# Side-chain replacements in a minibinder against XisI

A surface that mixes charged groups, exposed backbone and a few hydrophobic side chains is a demanding place to bind. Each polar group that a binder covers gives up contact with water and needs a suitable partner in return, while the nonpolar patches need a close fit. Here an 88-residue minibinder meets such a site on the XisI protein from Cyanobacteriota. All structures and binding effects described here are computed, and none has been measured.

Target sequence, which may be one domain of the protein: MRSLSGGDCRMERVEQYRQSIRQILMSHATFESGNSDIESQLVFDTEHDHYQLLKVGWEGLKRVYNCIIHLDIKDGKIWIQRNMTDVDIARELVEIGVPKEHIILGLHPPYKRPYTGYGVA

Starting binder: MSNKNRKAVEYKLEGVGLVRFHDDMSEDKLEDLLTQIFFHNDLENPLKLVKYLIREVKKELKKETVKKNRKFLKILIRILKKIEKMLQ

Structure prediction before any mutation:
Amino acid sequence: MRSLSGGDCRMERVEQYRQSIRQILMSHATFESGNSDIESQLVFDTEHDHYQLLKVGWEGLKRVYNCIIHLDIKDGKIWIQRNMTDVDIARELVEIGVPKEHIILGLHPPYKRPYTGYGVA
Amino acid sequence: MSNKNRKAVEYKLEGVGLVRFHDDMSEDKLEDLLTQIFFHNDLENPLKLVKYLIREVKKELKKETVKKNRKFLKILIRILKKIEKMLQ
């Protein structure tokens, strides 16, 4: 447990981020109680660290196919690529212990990121 | 949290789905959400959609009497008008 090497610390930290991301997305899926014709789908690719919550189905004659949340882990940092909810996921990540510099607001183009108070990559 | 005098509005937007805005959202969060709605989706007519949403929020503002809630709705309209200008 002590004296972890730099590679081991990064790997343990990344696994903690994976667990946190899964918990956050699962909580949003259970809170989004929905129309019986629309399904919440969790898509977890732990091999490449892509994590999505989708809404898939039909509302009458309208096709529902939307990505609601998309988070990545890239180079040991959490990227918020999409957040269509009214919840501030970046703030939630900080509250559970993720340093702000490890949270990248990927929904902004790179030139805007230095002004967000979060990481730049 | 529930049963508090929290102001929220919901709209079903064609090509997007159901979206919700509430007074606990920061202006930055509102702008991020609205940017994603209008610029990160494949919308047929985003200018028409933003004009529709402005109209609907203005209707809500007209009915609203609580000063704090009116301020929230005015902020939402201001951001929407900024987006409308960007879409023209």
């Amino acid at each position: 447990m002590r004296s972890l090497s730099g590679g081991d610390c990064r790997m343990e930290r990344v696994e903690q981020y994976r667990q946190s991301i899964r918990q956050i997305l699962m909580s949003h899926a259970t809170f989004e109680s929905g129309n019986s014709d629309i399904e919440s789908q969790l898509v977890f690719d732990t091999e490449h660290d892509h994590y999505q919550l989708l809404k898939v189905g039909w509302e009458g004659l309208k096709r529902v196919y939307n990505c609601i949340i998309h988070l990545d882990i890239k180079d040991g940092k959490i990227w918020i690529q999409r957040n269509m909810t009214d919840v501030d996921i970046a703030r939630e990540l900080v509250e559970i212990g993720v340093p702000k510099e490890h949270i990248i607001l990927g929904l902004h183009p790179p030139y805007k990121r230095p002004y967000t108070g979060y990481g730049v990559a | 949290m529930s049963n508090k005098n929290r102001k929220a509005v919901e709209y079903k937007l064609e090509g997007v789905g159901l979206v919700r805005f509430h007074d606990d959202m920061s202006e930055d969060k509102l702008e991020d959400l609205l940017t994603q709605i209008f610029f990160h989706n494949d919308l047929e007519n985003p200018l028409k959609l933003v004009k529709y949403l402005i109209r609907e929020v203005k209707k809500e503002l007209k009915k609203e009497t609580v000063k704090k809630n009116r301020k929230f709705l005015k902020i939402l309209i201001r951001i929407l008008k900024k987006i409308e200008k960007m879409l023209q």

The target presents Glu59, Lys62, Asn66, Arg82 and Asn83 on strands, and Met84, Thr85, Asp86, Asp88, Leu107 and His108 on loops. Each variant makes one replacement in the binder and is compared with the baseline, the best design so far.

## Gln36 to Ser

Gln36, in the binder's first helix, hydrogen-bonds to the backbone of target Asn83 and rests against target Met84. Serine is strongly disfavored by the calculation. No reliable pose emerges, perhaps because serine is too short to reach the same backbone.

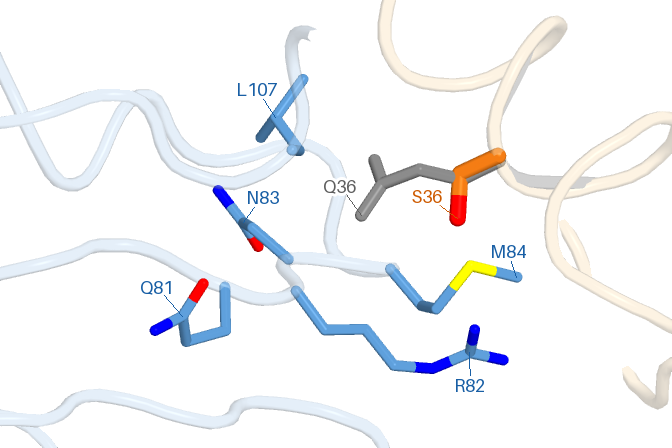
Gln36 (gray) to Ser (orange), laid onto the earlier design's pose, with target Gln81, Arg82, Asn83, Met84 and Leu107 in blue. The close-ups each come from a single predicted structure, whose polar contacts are dashed; the discussion ignores those that don't recur across predictions.

## Lys29 to Asn

In the same helix, Lys29 hydrogen-bonds to the backbone of target Thr85 and touches target Asp86. The calculation favors asparagine, which enters the baseline. Asn29 contacts target Asp88 instead and hydrogen-bonds to it. A short amide may suit this loop because it has less flexibility to lose than lysine.

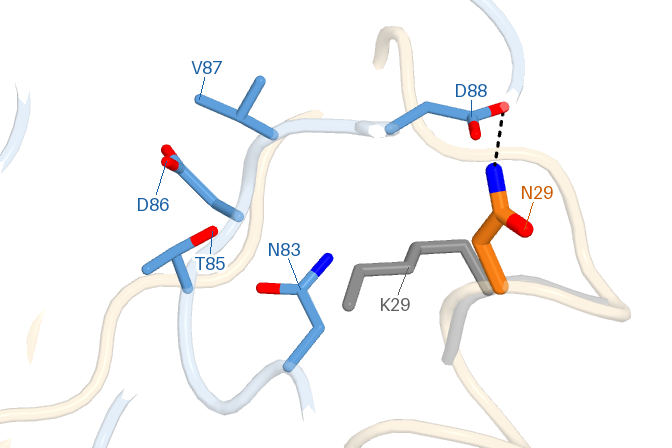
Lys29 to Asn, with target Asn83 and Thr85 through Asp88.

## Leu76 to Met

Leu76 lies in the binder's third helix, without lasting contact with the target. Methionine is favored and carried forward. It has no steady contact either, although binder His22 gains a backbone hydrogen bond to target Asp86 and binder Asn29 loses its bond to target Asp88. Any benefit is presumably indirect.

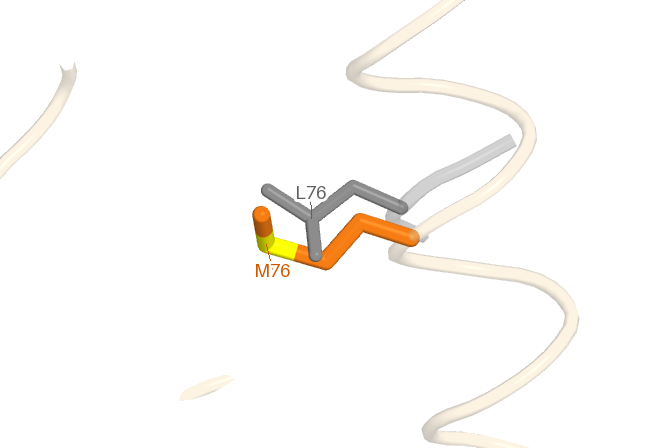
Leu76 to Met, with no target residue near enough to draw.

## Gln36 to Tyr

Tyrosine replaces the glutamine that bonds to the backbone of target Asn83. This variant is heavily disfavored, and the binder cannot be placed with confidence. A rigid aromatic ring probably cannot reproduce the amide's hydrogen-bonding geometry.

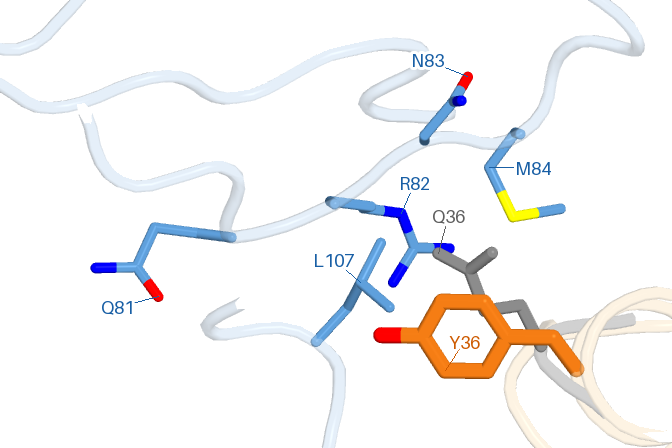
Gln36 to Tyr, with target Gln81 through Met84 and Leu107.

## Lys12 to Glu

Lys12, on the binder's first strand, forms a salt bridge with target Glu59, and glutamate reverses its charge. The calculation is essentially indifferent, so the baseline keeps lysine. Two negative groups now sit close together at little apparent cost, which suggests that the salt bridge itself contributes little.

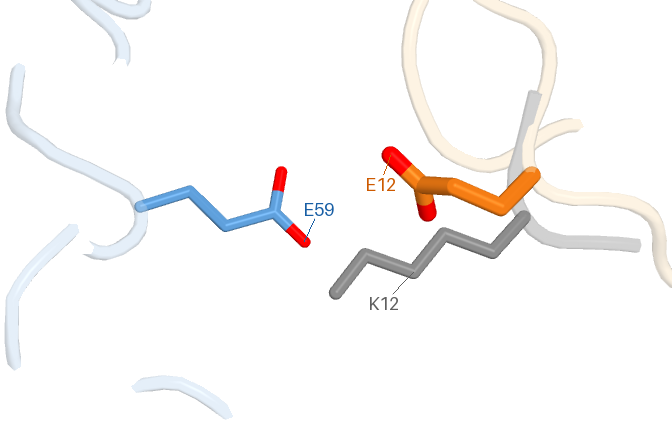
Lys12 to Glu, beside target Glu59.

## Leu33 to Arg

Leu33, in the first helix, makes a hydrophobic contact with target Met84. Arginine is disfavored by a wide margin. It lies against target Met84 and Thr85 and hydrogen-bonds to both backbones, while binder His22 loses its backbone bond to target Asp86. The new bonds may not repay the cost of partly burying a large, charged group.

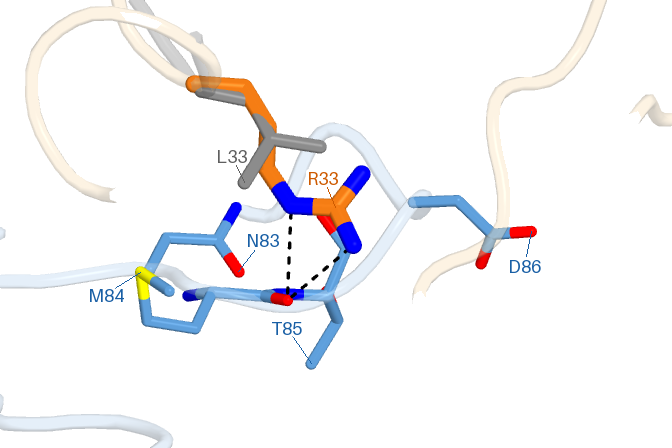
Leu33 to Arg, with target Asn83 through Asp86.

## Lys12 to Met

Methionine keeps a long side chain at position 12 but removes the charge that pairs with target Glu59. The calculation strongly disfavors it and finds no dependable pose. Since glutamate is tolerated, the missing salt bridge is an unlikely explanation. The position may instead need a side chain that interacts well with water.

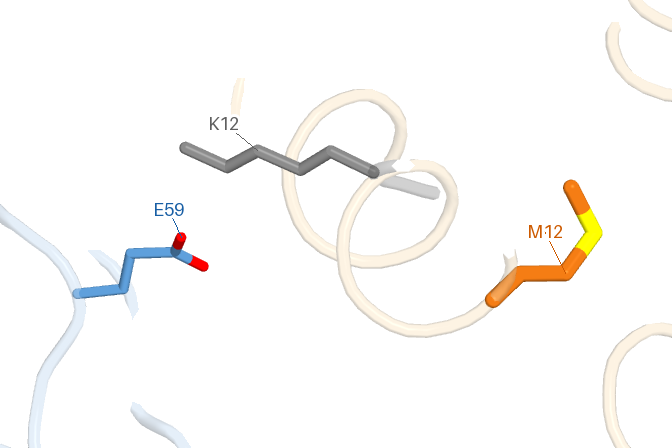
Lys12 to Met, laid onto the earlier design's pose beside target Glu59.

## Leu33 to Phe

Phenylalanine puts a larger hydrophobic group where Leu33 meets target Met84. The replacement is disfavored. The ring reaches target Thr85 and Asp86 as well as Met84, and may crowd these polar residues without offering them a hydrogen bond.

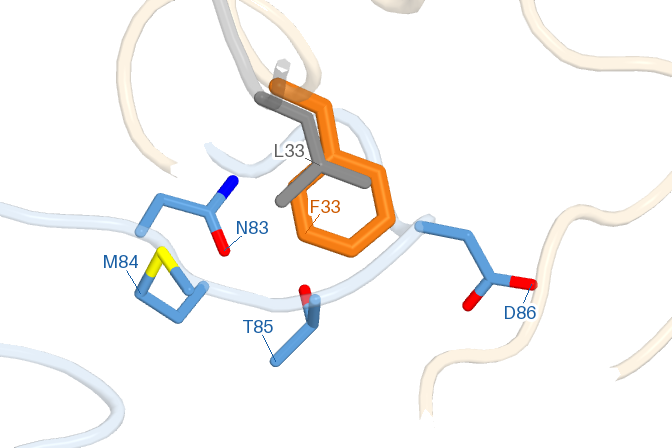
Leu33 to Phe, with target Asn83 through Asp86.

## His40 to Ile

His40, in a binder loop, makes a backbone hydrogen bond to target Arg82. With isoleucine there, the design is strongly disfavored. Ile40 touches Arg82 but lacks the bond, although binder Asn29 regains its own to target Asp88. Isoleucine branches close to the backbone and may distort the loop.

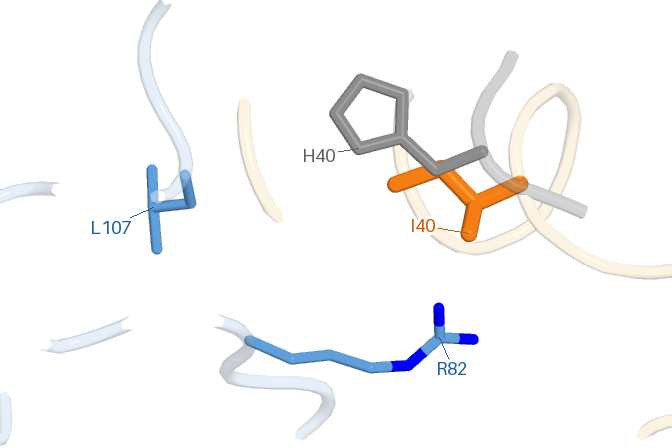
His40 to Ile, with target Arg82 and Leu107.

## His22 to Ser

On the binder's second strand, His22 lies against target Asp86 and makes a backbone hydrogen bond to it. Serine is favored by the calculation and joins Asn29 and Met76 in the baseline. It keeps both contacts and adds a side-chain hydrogen bond to Asp86. A small hydroxyl next to the backbone seems well placed to give the aspartate a second partner.

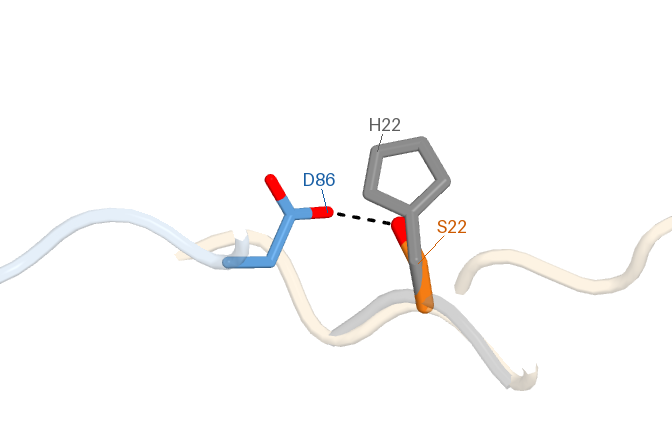
His22 to Ser, beside target Asp86.

## Ser22 to Lys

Lysine brings a positive charge to the position where Ser22 bonds twice to target Asp86. The calculation disfavors the exchange. The backbone bond and packing remain, and binder Leu33 now touches target Thr85, but the side-chain bond disappears and no salt bridge takes its place. Lysine is probably too long for so close a partner.

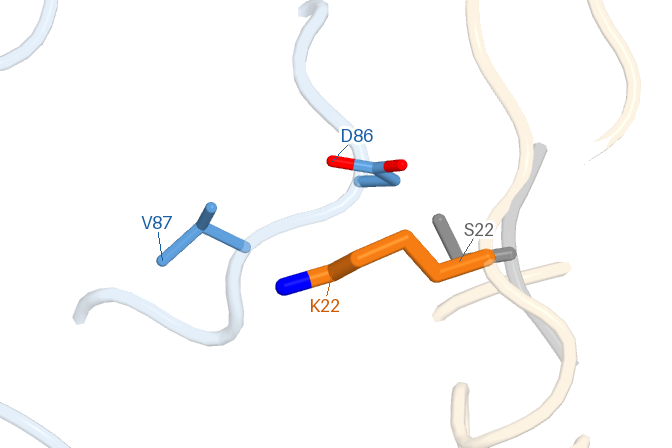
Ser22 to Lys, with target Asp86 and Val87.

## Asn41 to Glu

The binder's loop residue Asn41 hydrogen-bonds to target Arg82. Glutamate here is disfavored. It forms a salt bridge with Arg82, and binder Gln36 gains contact with target Met84. However, binder Ile37 leaves Met84, and binder Ser22 and His40 lose their backbone bonds to the target. The new ion pair appears to come at the expense of the surrounding fit.

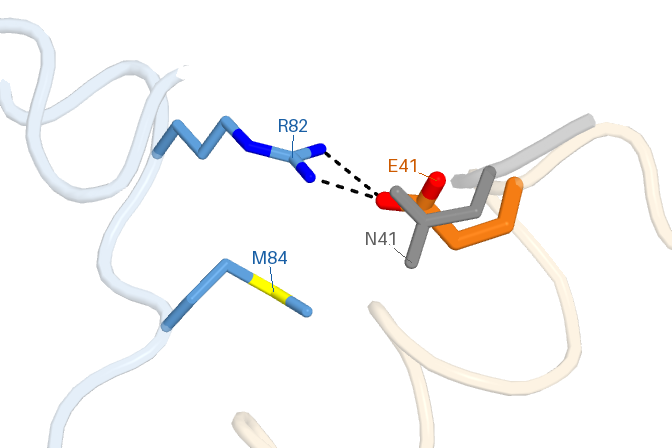
Asn41 to Glu, with target Arg82 and Met84.

## Phe21 to His

Phe21, on the second strand, only grazes target Asp86. Histidine is heavily disfavored, leaving no trustworthy pose. So slight a contact does not explain the result; phenylalanine may instead support the binder's own fold.

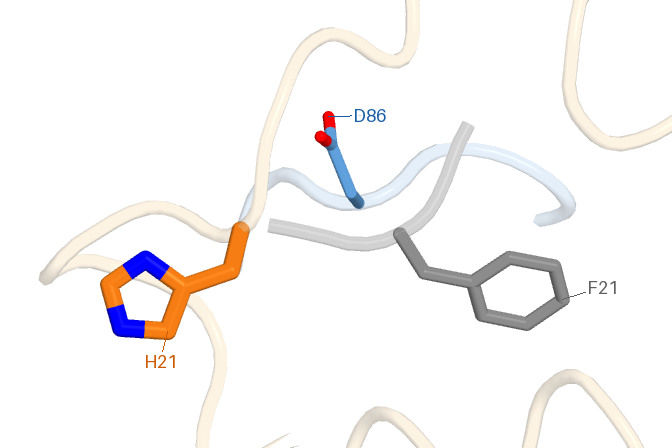
Phe21 to His, laid onto the earlier design's pose beside target Asp86.

## Met25 to Ile

Met25 sits in a binder loop against target Asp86. The calculation strongly disfavors isoleucine. It still touches Asp86, but the binder shifts: its Ser22 stops packing against that aspartate, while its Asn29 gains a hydrogen bond to target Asp88. Flexible methionine may fit where a branched side chain cannot.

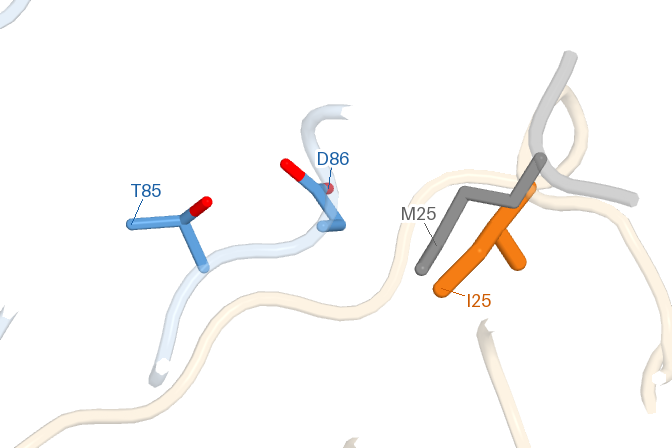
Met25 to Ile, with target Thr85 and Asp86.

## Leu33 to Phe alongside Ser22

Phenylalanine again replaces the leucine touching target Met84, now in a baseline that carries Ser22. It is disfavored here too. The ring contacts target Met84, Thr85 and Asp86, while binder Lys12 loses its packing against target Glu59 and binder Val16 its backbone bond to target Asn66. The extra bulk may disturb other parts of the interface.

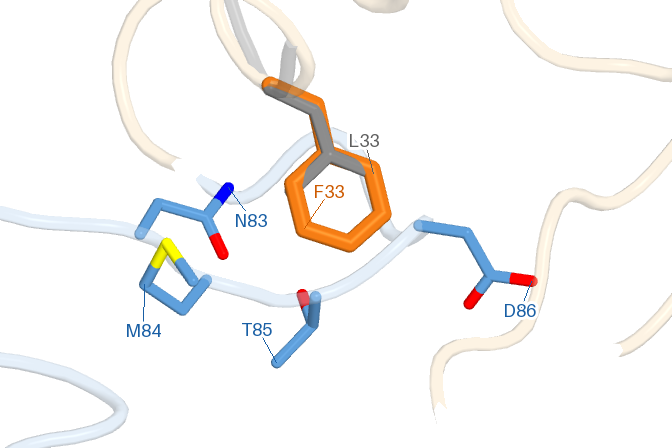
Leu33 to Phe, shown near target Asn83 through Asp86.

## His40 to Gln

Glutamine offers another polar side chain where His40 makes its backbone bond to target Arg82. The variant is disfavored, though less severely than the isoleucine one. That bond survives, binder Asn29 bonds to target Asp88, and binder Gln36 touches target Met84. Against this, binder Ser22 loses its backbone bond to target Asp86 and binder Lys12 its packing with target Glu59. Histidine's shape may help seat the binder as a whole.

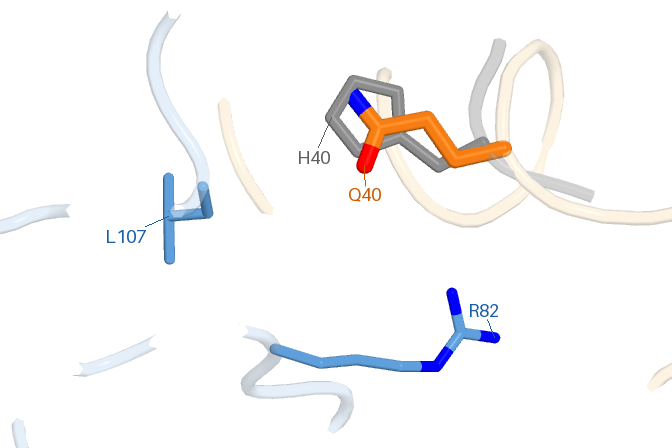
His40 to Gln, with target Arg82 and Leu107.

## Lys12 to Met alongside Ser22

In the current baseline, Lys12 both lies against target Glu59 and forms a salt bridge with it. Methionine is once more strongly disfavored, with no reliable placement of the binder. This fits a preference for a charged side chain of either sign, though the contacts do not reveal why.

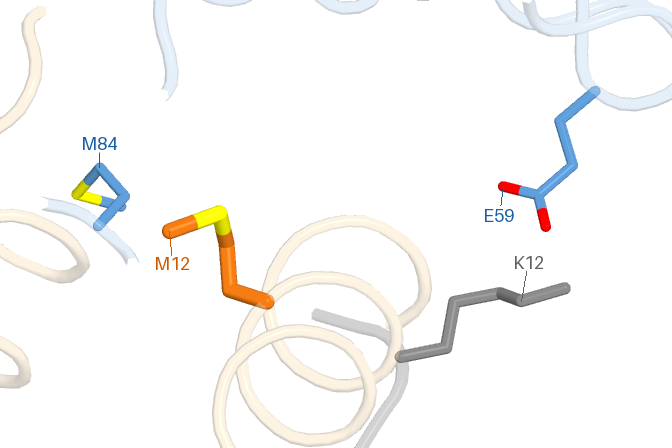
Lys12 to Met, laid onto the earlier design's pose, with target Glu59 and Met84.

## Gln36 to Leu

Leucine is close to glutamine in size but lacks the amide that bonds to the backbone of target Asn83. The calculation disfavors it by a large margin. Leu36 settles against target Arg82 and Met84 in a shifted pose. Binder Glu14 and Glu44 make new contacts with target Lys62, and binder Asn29 bonds to target Asp88, but binder Asp32 leaves target Leu107 and binder His40 loses its bond to Arg82. Together with serine and tyrosine, this points to the amide as an anchor.

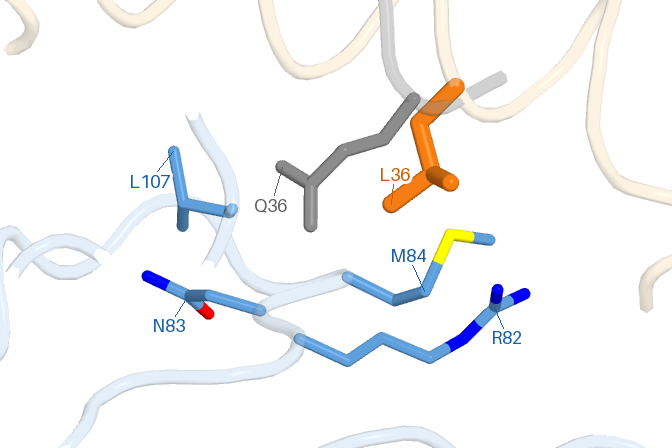
Gln36 to Leu, with target Arg82, Asn83, Met84 and Leu107.

## Arg20 to Phe

Arg20, on the second strand, lies along target Asp86 and forms a salt bridge with it. Phenylalanine is disfavored. The ring scarcely reaches Asp86, and binder Ser22 loses its backbone bond there. Arginine probably both balances the aspartate's charge and helps hold the strand near it.

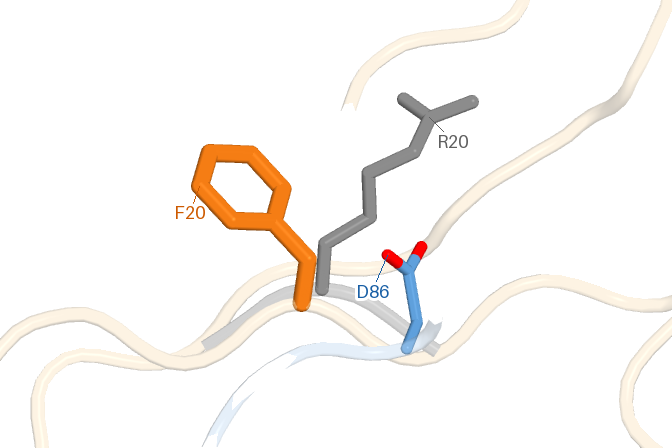
Arg20 to Phe, beside target Asp86.

## The design with Lys29 to Asn, Leu76 to Met and His22 to Ser

The best design overall carries these three replacements: MSNKNRKAVEYKLEGVGLVRFSDDMSEDNLEDLLTQIFFHNDLENPLKLVKYLIREVKKELKKETVKKNRKFLKIMIRILKKIEKMLQ

The calculation strongly favors it over the start, and its interface is predicted with confidence.

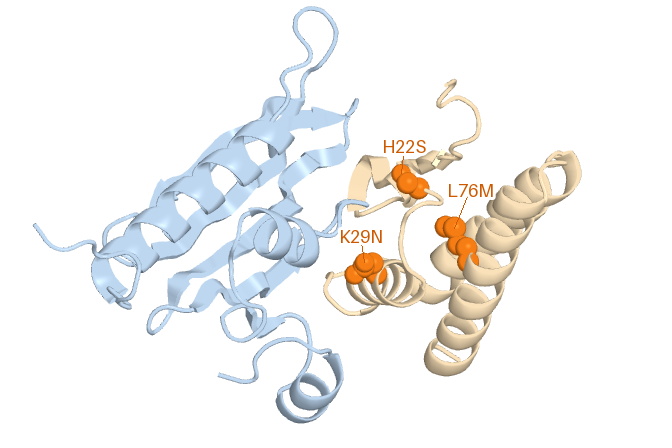
The final complex, with the target pale blue, the binder pale orange and the side chains that differ from the start as orange spheres.

## What this target wants from a binder

The predictions favor well-placed polar partners around target Asp86. Binder Arg20 supplies a salt bridge, small Ser22 bonds through both backbone and side chain, and unbranched Met25 packs alongside. Nearby, asparagine is preferred to lysine at binder position 29, where it rests against target Asp88, although its hydrogen bond comes and goes.

Along target Arg82 to Met84, the predictions favor binder Gln36 bonded to the Asn83 backbone, binder His40 and Asn41 bonded to Arg82, and the aliphatic binder residues Leu33 and Ile37 against Met84. The modelled interface also pairs binder Glu14, Val16 and Asp32 with target Lys62, Asn66 and His108, respectively, but no variant tests them. Elsewhere in the binder, a charged residue at 12, Phe21 and Met76 are preferred for reasons that direct contacts leave unexplained.

The replacements to avoid, by these predictions, are those that remove the amide at binder position 36, add bulk at 33, put isoleucine at 25 or 40, or put methionine at 12 or histidine at 21. Opposite charges alone are a poor guide, as Lys22 and Glu41 show. An added contact is best judged by whether the existing hydrogen bonds and the pose survive it.